# An antibody Fv against Rpo5: the interface under review

An arginine on a strand of the target lies within reach of both antibody chains, offering a positive charge, hydrogen bond donors and a long side chain to lean on. The target is DNA-directed RNA polymerase subunit Rpo5 from the DPANN group, possibly a single domain of it. All structures here are computed, so every effect on binding is a prediction rather than a measurement.

Target sequence: MHLEAKLLDNILIPKHEKLSAKETEAVLKKYKITTVELPKILKTDPALSEMKVNAGDVIKITRKSQTAGESFYFRVVIEGK

Starting Fv: VH: QVQLQESGPGLVKPSETLSLTCTVSGFSVSKYYLHWVRQAPGKGLEWLGVIYGGGTTYYNTPFTSRLTISVDTSKNQFSLKLSSVTAADTAVYYCARGMEEAFDHWGQGTLVTVSS VL: EIVLTQSPDFQSVTPKEKVTITCRASQSVFQELHWYQQKPDQSPKLLIKHVDESASGIPSRFSGSGSGTDFTLTINSLEAEDAATYYCQQSSNYPYTFGQGTKLEIK

Predicted complex (target, then binder):
């Protein structure tokens, strides 16, 4: 049971990756927005702990679901308190 | 089984500090977003704030000067302190686990009454 | 901060009918919109995350739809046990906010 809960935790944590400047520009152009309008993720988020990120960086989040297969979501890094 | 349970005093005097602890089992407090949400009697849900791994917090605007959320990884707990309370802080307080910023598990809630 | 406005505030409904509840955001929340059910004297329960993804163990009669600023929770063929208050919640920007709630009662 505890082992099964840990496996489920790993499965439920989606892939996070930092976008390049070019990739970021493409996302912002697609949505016709600036990074200020993107959903937010804190710089200290545990999913980012193995990356070097700064405020303003855009993170691509890949989620798998039973209904959609893979879906991509984007968040901009912000500083927390 | 994932479980969260709030504990702390049910009665707090005005101007004092409200203090609650959420004890969790079935997951590590270090791997999830941990939230506090409250609900005044007969009212809707109000998000208070979050703590992320490493102790970084974000508080709802009206609470930035009064609210402290902290985590104790050795006890697998996180806590809330709300200073300078008034009757307006009377509510049921919930702790909740964040999964992709949705709250997938909640404690049972604990009523805290602020009264003389 | 992002204001979520639900409609209606209250609805008296008959079992087996289709029920829709709407949530309108004051600015785009993209796909970061979630739905909760709260029965009397209980804690909230996650129904739908990210607009249309059912949470674990949620009956198929619950579904979500929408995008950007306009979202809908649908209950196909209402059951008596669905009498509850329903809330939408956004996680697009801090502070996270909830709608004011929609209370469903059984006729």
């Amino acid at each position: 049971m505890h082992l099964e809960a840990k496996l489920l935790d790993n499965i439920l944590i989606p892939k996070h990756e930092k976008l390049s400047a070019k990739e970021t520009e493409a996302v912002l152009k697609k949505y016709k927005i600036t990074t200020v309008e993107l959903p937010k993720i804190l710089k200290t988020d545990p999913a980012l702990s193995e990356m070097k990120v700064n405020a303003g960086d855009v993170i691509k989040i890949t989620r798998k679901s039973q209904t959609a297969g893979e879906s991509f979501y984007f968040r901009v890094v912000i500083e927390g308190k | 089984q994932v479980q969260l349970q709030e504990s702390g005093p049910g009665l707090v005097k005005p101007s004092e500090t409200l203090s609650l602890t959420c004890t969790v089992s079935g997951f590590s407090v270090s791997k999830y977003y941990l939230h506090w949400v409250r609900q005044a009697p007969g009212k809707g849900l109000e998000w208070l704030g979050v703590i992320y791994g490493g102790g970084t917090t974000y508080y709802n605007t009206p609470f930035t000067s009064r609210l402290t959320i902290s985590v104790d990884t050795s006890k697998n707990q996180f806590s809330l302190k709300l200073s300078s309370v008034t009757a307006a802080d009377t509510a049921v307080y919930y702790c909740a686990r964040g999964m992709e910023e949705a709250f997938d598990h909640w404690g049972q809630g604990t009523l805290v009454t602020v009264s003389s | 901060e992002i204001v979520l406005t639900q409609s209606p505030d209250f609805q008296s409904v008959t079992p087996k009918e289709k029920v829709t509840i709407t949530c309108r955001a004051s600015q785009s929340v993209f796909q970061e919109l979630h739905w909760y059910q709260q029965k009397p004297d209980q804690s909230p329960k996650l129904l739908i995350k990210h607009v249309d993804e059912s949470a674990s163990g949620i009956p198929s009669r619950f579904s979500g739809s929408g995008s950007g600023t306009d979202f809908t929770l649908t209950i196909n063929s209402l059951e008596a046990e669905d009498a509850a208050t329903y809330y939408c919640q956004q996680s697009s920007n801090y502070p996270y906010t909830f709608g004011q709630g929609t209370k469903l009662e059984i006729k």

Numbering is sequential along each chain, not by an antibody scheme. Binder residues are marked heavy or light; the others, including that arginine, Arg75, belong to the target. Each step modifies the template, meaning the best design so far.

## The light-chain loops and the target's strands

Step 1 changes light Ser91 to Leu, light Asn93 to Glu and light Tyr94 to Asn. When these are introduced, the predicted complex is much weaker. In the template, light Ser91 hydrogen bonds to Arg75 through its backbone, light Asn93 rests on Lys40, and light Tyr94 covers Leu42 and Ile78. The variant cannot be placed reliably. A small polar asparagine is plausibly poor cover for that hydrophobic pair, though any of the replacements could contribute.

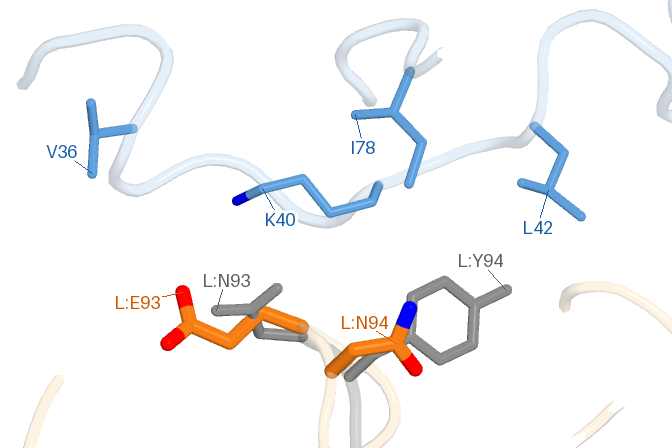
Light Tyr94 to Asn and light Asn93 to Glu near Lys40, Leu42 and Ile78, with old side chains gray, new ones orange and target residues blue. Only one of the repeated predictions is pictured each time, with dashes for its possible hydrogen bonds; the text follows the consensus of the predictions, so the two can differ.

Step 2 changes heavy Gly26 to Trp, light His50 to Glu and light Glu53 to Thr. Predicted engagement of the target wanes sharply. Light His50 normally lies against Arg63 and hydrogen bonds to it, light Glu53 bonds to Tyr73, and heavy Gly26 has no lasting contact. The new arrangement is uncertain, but offering Arg63 another acid apparently does not make up for what this combination disturbs.

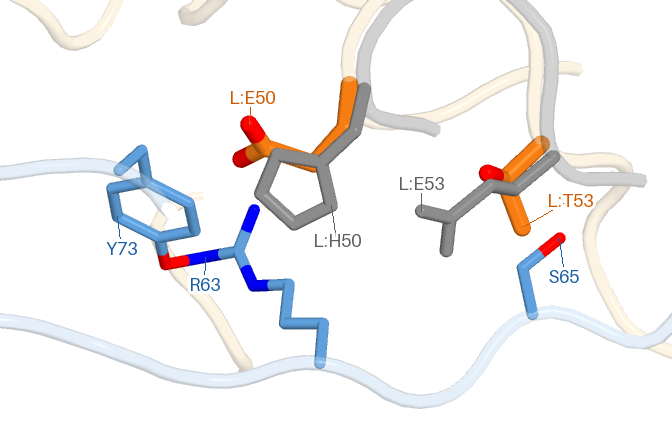
Light His50 to Glu and light Glu53 to Thr beside target Arg63, Ser65 and Tyr73.

Step 3 changes heavy Tyr33 to Phe, light Phe30 to Leu and light Glu53 to Arg. With these in place, the binder is expected to fall far short of the template. Heavy Tyr33 hydrogen bonds to Asp45, and phenylalanine lacks its hydroxyl. Light Phe30 spreads over Ile33, Glu37 and Pro39, where leucine offers less surface. Light Arg53 might also be repelled by Arg63. Without a dependable structure, these remain possibilities.

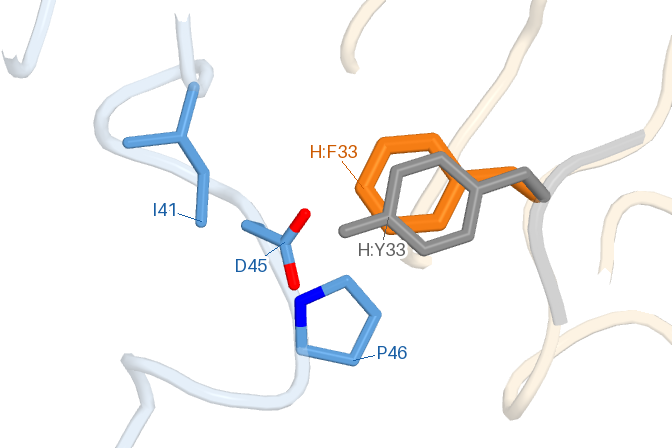
Heavy Tyr33 to Phe, overlaid on the earlier pose near target Ile41, Asp45 and Pro46.

## Around Arg75 and Pro39

Step 4 changes heavy Thr56 to Leu, heavy Glu101 to Trp and light Glu53 to Tyr. In models of the complex, this variant binds less favorably than the template. Heavy Thr56 hydrogen bonds to Thr44, which a leucine side chain cannot do. Heavy Glu101 has a mixed environment, forming a salt bridge with Arg75 while close to the like-charged Asp45. Tryptophan would remove both attraction and repulsion and add bulk, but where it settles is unresolved.

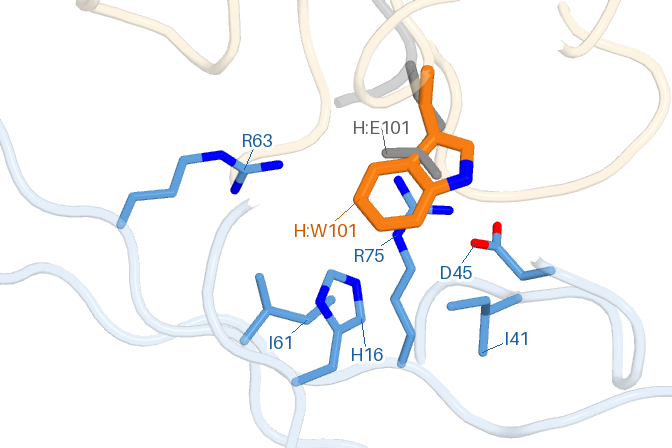
Heavy Glu101 to Trp among target Asp45, Arg63 and Arg75.

Step 5 changes heavy Phe27 to Ile, heavy Tyr32 to Leu and light Ser92 to Ile. As far as predicted binding goes, the combination is detrimental. Only light Ser92 has steady target contacts, touching Pro39 and pairing backbone to backbone with Lys40. A branched isoleucine could crowd that close approach, or the heavy replacements could reshape their loop. No trustworthy pose distinguishes these explanations.

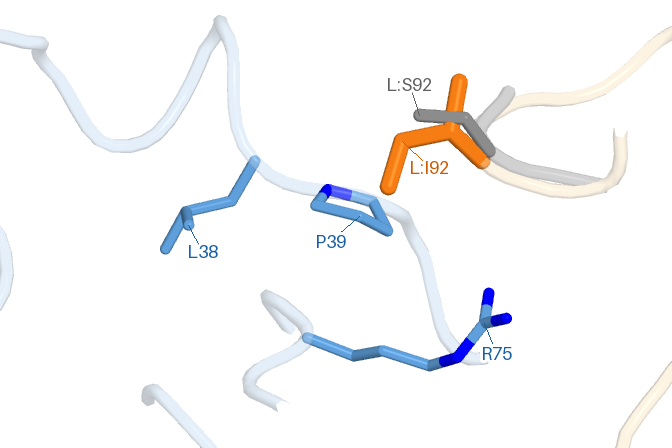
Light Ser92 to Ile, overlaid on the earlier pose near target Leu38, Pro39 and Arg75.

Step 6 tries heavy Met99 to Phe, light Phe30 to Arg and light Glu32 to Asp; modelled binding drops steeply. In the template, heavy Met99 meets Leu12, while light Glu32 forms salt bridges with Arg63 and Arg75 and joins light Phe30 against Pro39. The new contacts are unknown. A shorter acid may not span both arginines, and a charged side chain may suit the proline less than an aromatic ring does.

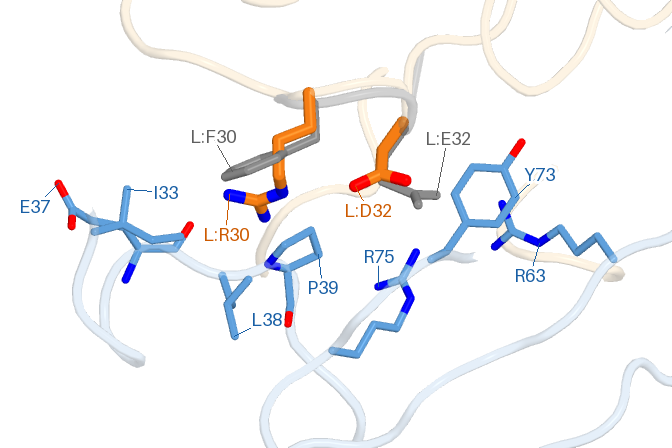
Light Phe30 to Arg and light Glu32 to Asp, overlaid on the earlier pose near target Pro39, Arg63 and Arg75.

Step 7 changes light Phe30 to Met, light Ser92 to Gly and light Tyr94 to Val. Once these are introduced, the computed complex is weaker. They remove the rings that lie on Pro39 and on Leu42 and Ile78, and glycine may loosen the backbone that pairs with Lys40. The variant's placement is unclear, but hydrophobic character alone may not substitute for aromatic shape.

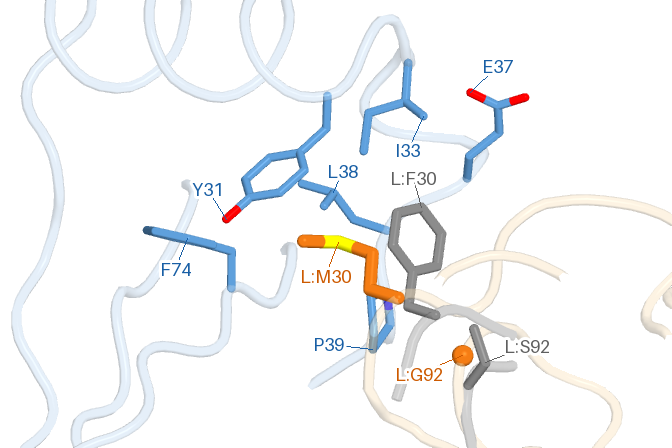
Light Phe30 to Met and light Ser92 to Gly beside target Ile33, Glu37 and Pro39.

Step 8 changes heavy Tyr58 to Asp, heavy Glu101 to Lys and light Gln31 to Leu. Engagement of the target is predicted to fall greatly. Heavy Tyr58 only grazes Leu42, and light Gln31 leans on Tyr73. Reversing the charge at heavy 101 could suit Asp45, but it puts a positive group where the salt bridge to Arg75 was. Repulsion is a reasonable guess, with no firm structure to confirm it.

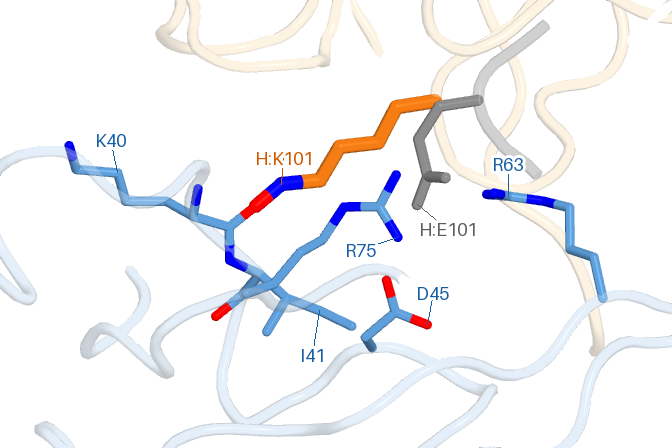
Heavy Glu101 to Lys near target Asp45, Arg63 and Arg75.

## The stretch from Lys40 to Thr44

Step 9 changes heavy Tyr58 to Trp, heavy Tyr59 to Ala and light Tyr94 to Ala. Carrying these, the modelled binder underperforms the template by a wide margin. The heavy tyrosines have little or no target contact, whereas alanine at light 94 strips away the ring over Leu42 and Ile78. That is the most direct explanation, although the pose is undetermined and the heavy loop may also suffer.

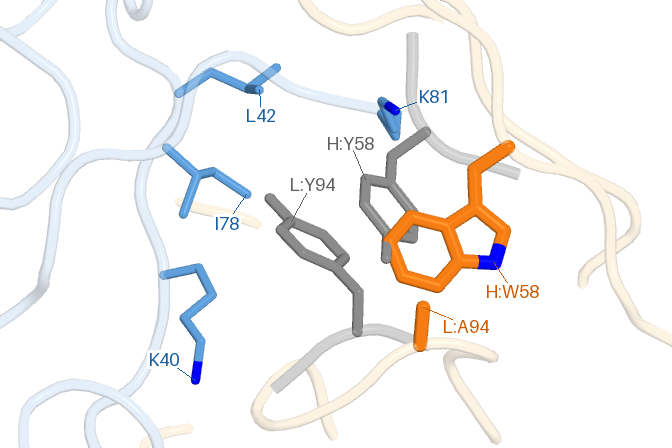
Light Tyr94 to Ala and heavy Tyr58 to Trp around target Leu42, Ile78 and Lys81.

Step 10 changes heavy Thr56 to Ser, light Glu32 to Asp and light Asn93 to Glu. In the computed complex, the variant binds far less favorably than the template. Serine keeps a hydroxyl for Thr44 but loses a methyl that may help it fit against Thr44 and Gly80. The acid facing the arginines shortens, and a new acid replaces the amide on Lys40. These modest changes yield no reliable pose, and the old contacts do not explain so large a loss.

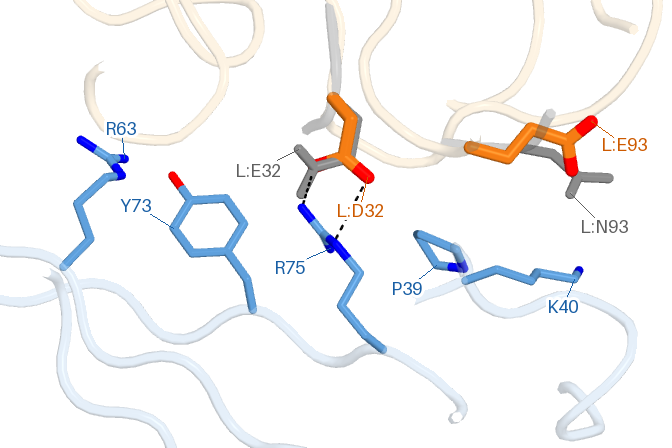
Light Glu32 to Asp and light Asn93 to Glu near target Lys40, Arg63 and Arg75.

## The heavy-chain loops and the charged center

Step 11, still built on the starting Fv, changes heavy Phe27 to Asn, heavy Ser30 to Arg and light Ser91 to Gly. For predicted binding, this set is beneficial, and it becomes the template. Neither heavy position holds a steady target contact before or after. Light Gly91 keeps the hydrogen bond to Arg75, which needs only backbone. These contacts do not explain the gain; an indirect effect on loop shape is possible.

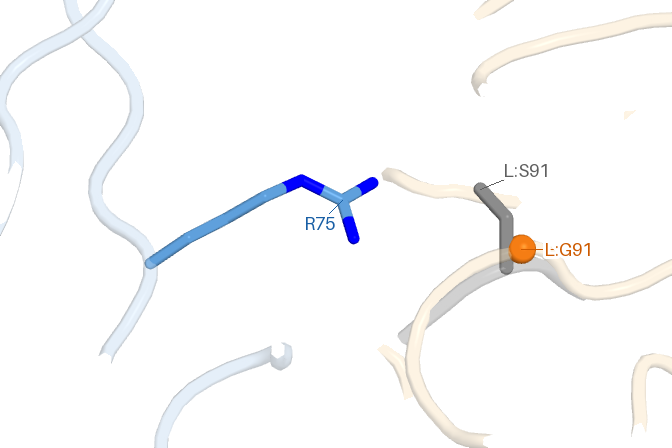
Light Ser91 to Gly beside target Arg75.

Step 12 tries heavy Tyr52 to Thr, heavy Gly54 to Ser and heavy Glu100 to Arg; computed binding rises, and all three carry forward. Heavy 52 trades contact with Pro46 for a hydrogen bond to Thr44, which heavy Ser54 just brushes. Heavy Glu100 only skims Arg75 in the outgoing template. The arginine replacing it forms a salt bridge with Asp45, hydrogen bonds to His16, and lies against Ile41 and, despite their like charges, Arg75.

The pose also shifts, so that heavy Thr56 regains its bond to Thr44 and light Tyr94 reaches Lys40. The gain plausibly reflects this wider refitting and cannot be assigned to one replacement.

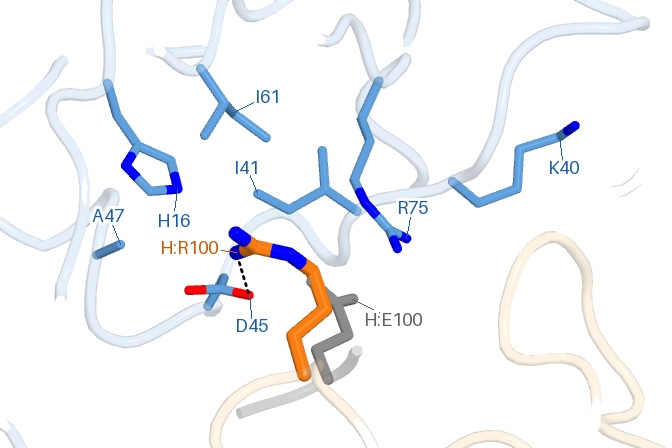
Heavy Glu100 to Arg among target His16, Ile41, Asp45 and Arg75.

Step 13 changes heavy Tyr32 to Phe, heavy Arg100 to Tyr and light Tyr94 to Thr. When these go in, the predicted complex is much weaker, so the template stands. Heavy Tyr32 has only glancing contact with Asp9 and Pro46. Tyrosine at heavy 100 cannot keep the salt bridge to Asp45, and threonine at light 94 is probably too small to span Lys40, Leu42 and Ile78. The variant's own contacts cannot be established.

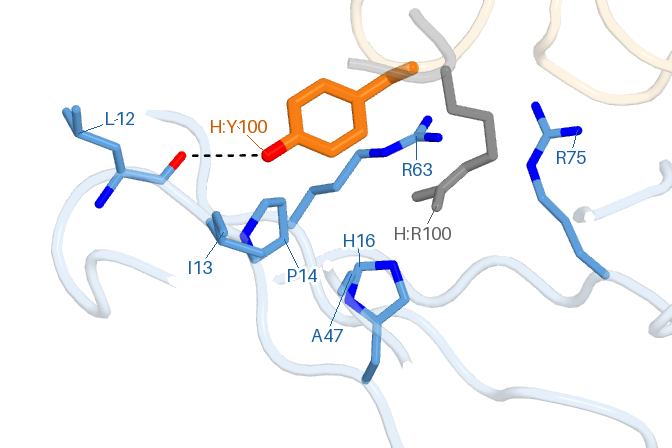
Heavy Arg100 to Tyr near target Pro14, His16, Arg63 and Arg75.

Step 14 changes heavy Arg100 to Glu, heavy Glu101 to Gln and light Glu32 to Asp. Modelled engagement intensifies, making this the template. Heavy 100 gives up Asp45 and His16 to lie on Pro14 and pair with Arg63. Heavy 101, without a steady partner in the outgoing template, now touches Arg75 and hydrogen bonds to it. Light Asp32 leaves Pro39 but retains the salt bridge to Arg75.

Elsewhere, light His50 gains contact with Arg63, while heavy Met99 loses Ile13, light Phe30 loses Leu38 and light Gly91 loses its bond to Arg75. Better charge balance may outweigh those losses: the positive group beside Arg75 is gone, and neutral glutamine can bond there without repelling Asp45. The shorter light Asp32, also present in steps 6 and 10, is evidently acceptable in this setting.

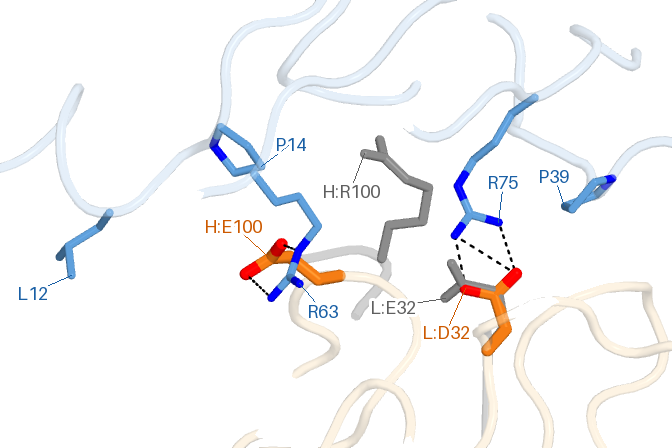
Heavy Arg100 to Glu and light Glu32 to Asp near target Pro14, Arg63 and Arg75, with the old binder overlaid on the new pose.

Step 15 changes heavy Thr52 to Tyr, heavy Gln101 to Glu and light Tyr94 to Phe. With these in place, the binder is predicted to trail the template badly, and none is kept. Tyrosine may be too large to preserve heavy Thr52's bond to Thr44, and glutamate beside Arg75 may renew the repulsion from Asp45. Light Phe94 retains a ring for Leu42 and Ile78 but lacks the hydroxyl. No clear pose emerges to separate these effects.

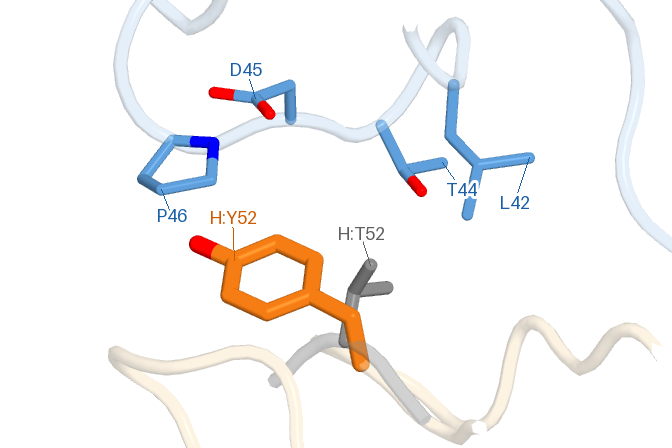
Heavy Thr52 to Tyr beside target Leu42, Thr44, Asp45 and Pro46.

## The whole interface

The best design comes from step 14 and is predicted to bind far better than the start, with moderate confidence in its interface. It carries heavy Phe27 to Asn, Ser30 to Arg, Tyr52 to Thr, Gly54 to Ser and Glu101 to Gln, plus light Glu32 to Asp and Ser91 to Gly.

Final Fv: VH: QVQLQESGPGLVKPSETLSLTCTVSGNSVRKYYLHWVRQAPGKGLEWLGVITGSGTTYYNTPFTSRLTISVDTSKNQFSLKLSSVTAADTAVYYCARGMEQAFDHWGQGTLVTVSS VL: EIVLTQSPDFQSVTPKEKVTITCRASQSVFQDLHWYQQKPDQSPKLLIKHVDESASGIPSRFSGSGSGTDFTLTINSLEAEDAATYYCQQGSNYPYTFGQGTKLEIK

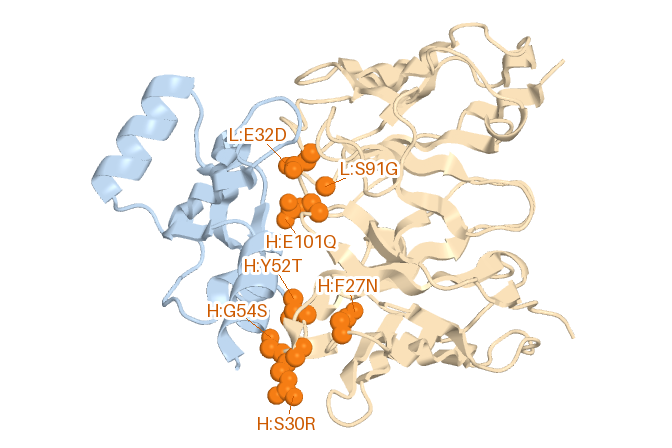
The final complex, with the target pale blue, the binder pale orange and side chains that differ from the start as orange spheres.

The predictions favor acidic and polar partners for the target's arginines: heavy Glu100, light Glu53 and light His50 at Arg63, and light Asp32 with neutral heavy Gln101 at Arg75. Small hydroxyl-bearing residues at heavy 52 and 56 suit Thr44, heavy Tyr33 bonds to Asp45, and heavy Lys31 pairs with Asp9. Aromatic rings cover the nonpolar patches, with light Phe30 on Pro39, light Tyr94 on Leu42 and Ile78, and heavy Tyr58 also on Ile78. Backbone pairing joins light Ser92 to Lys40 and heavy Thr57 to Lys81.

No replacement is tested alone, so advice on single positions is provisional. Still, every set that replaces light Phe30, Glu53, Ser92, Asn93 or Tyr94, or heavy Thr56 or Tyr58, lowers predicted binding. The models favor keeping those residues and avoiding a bulky or positive side chain at heavy 101.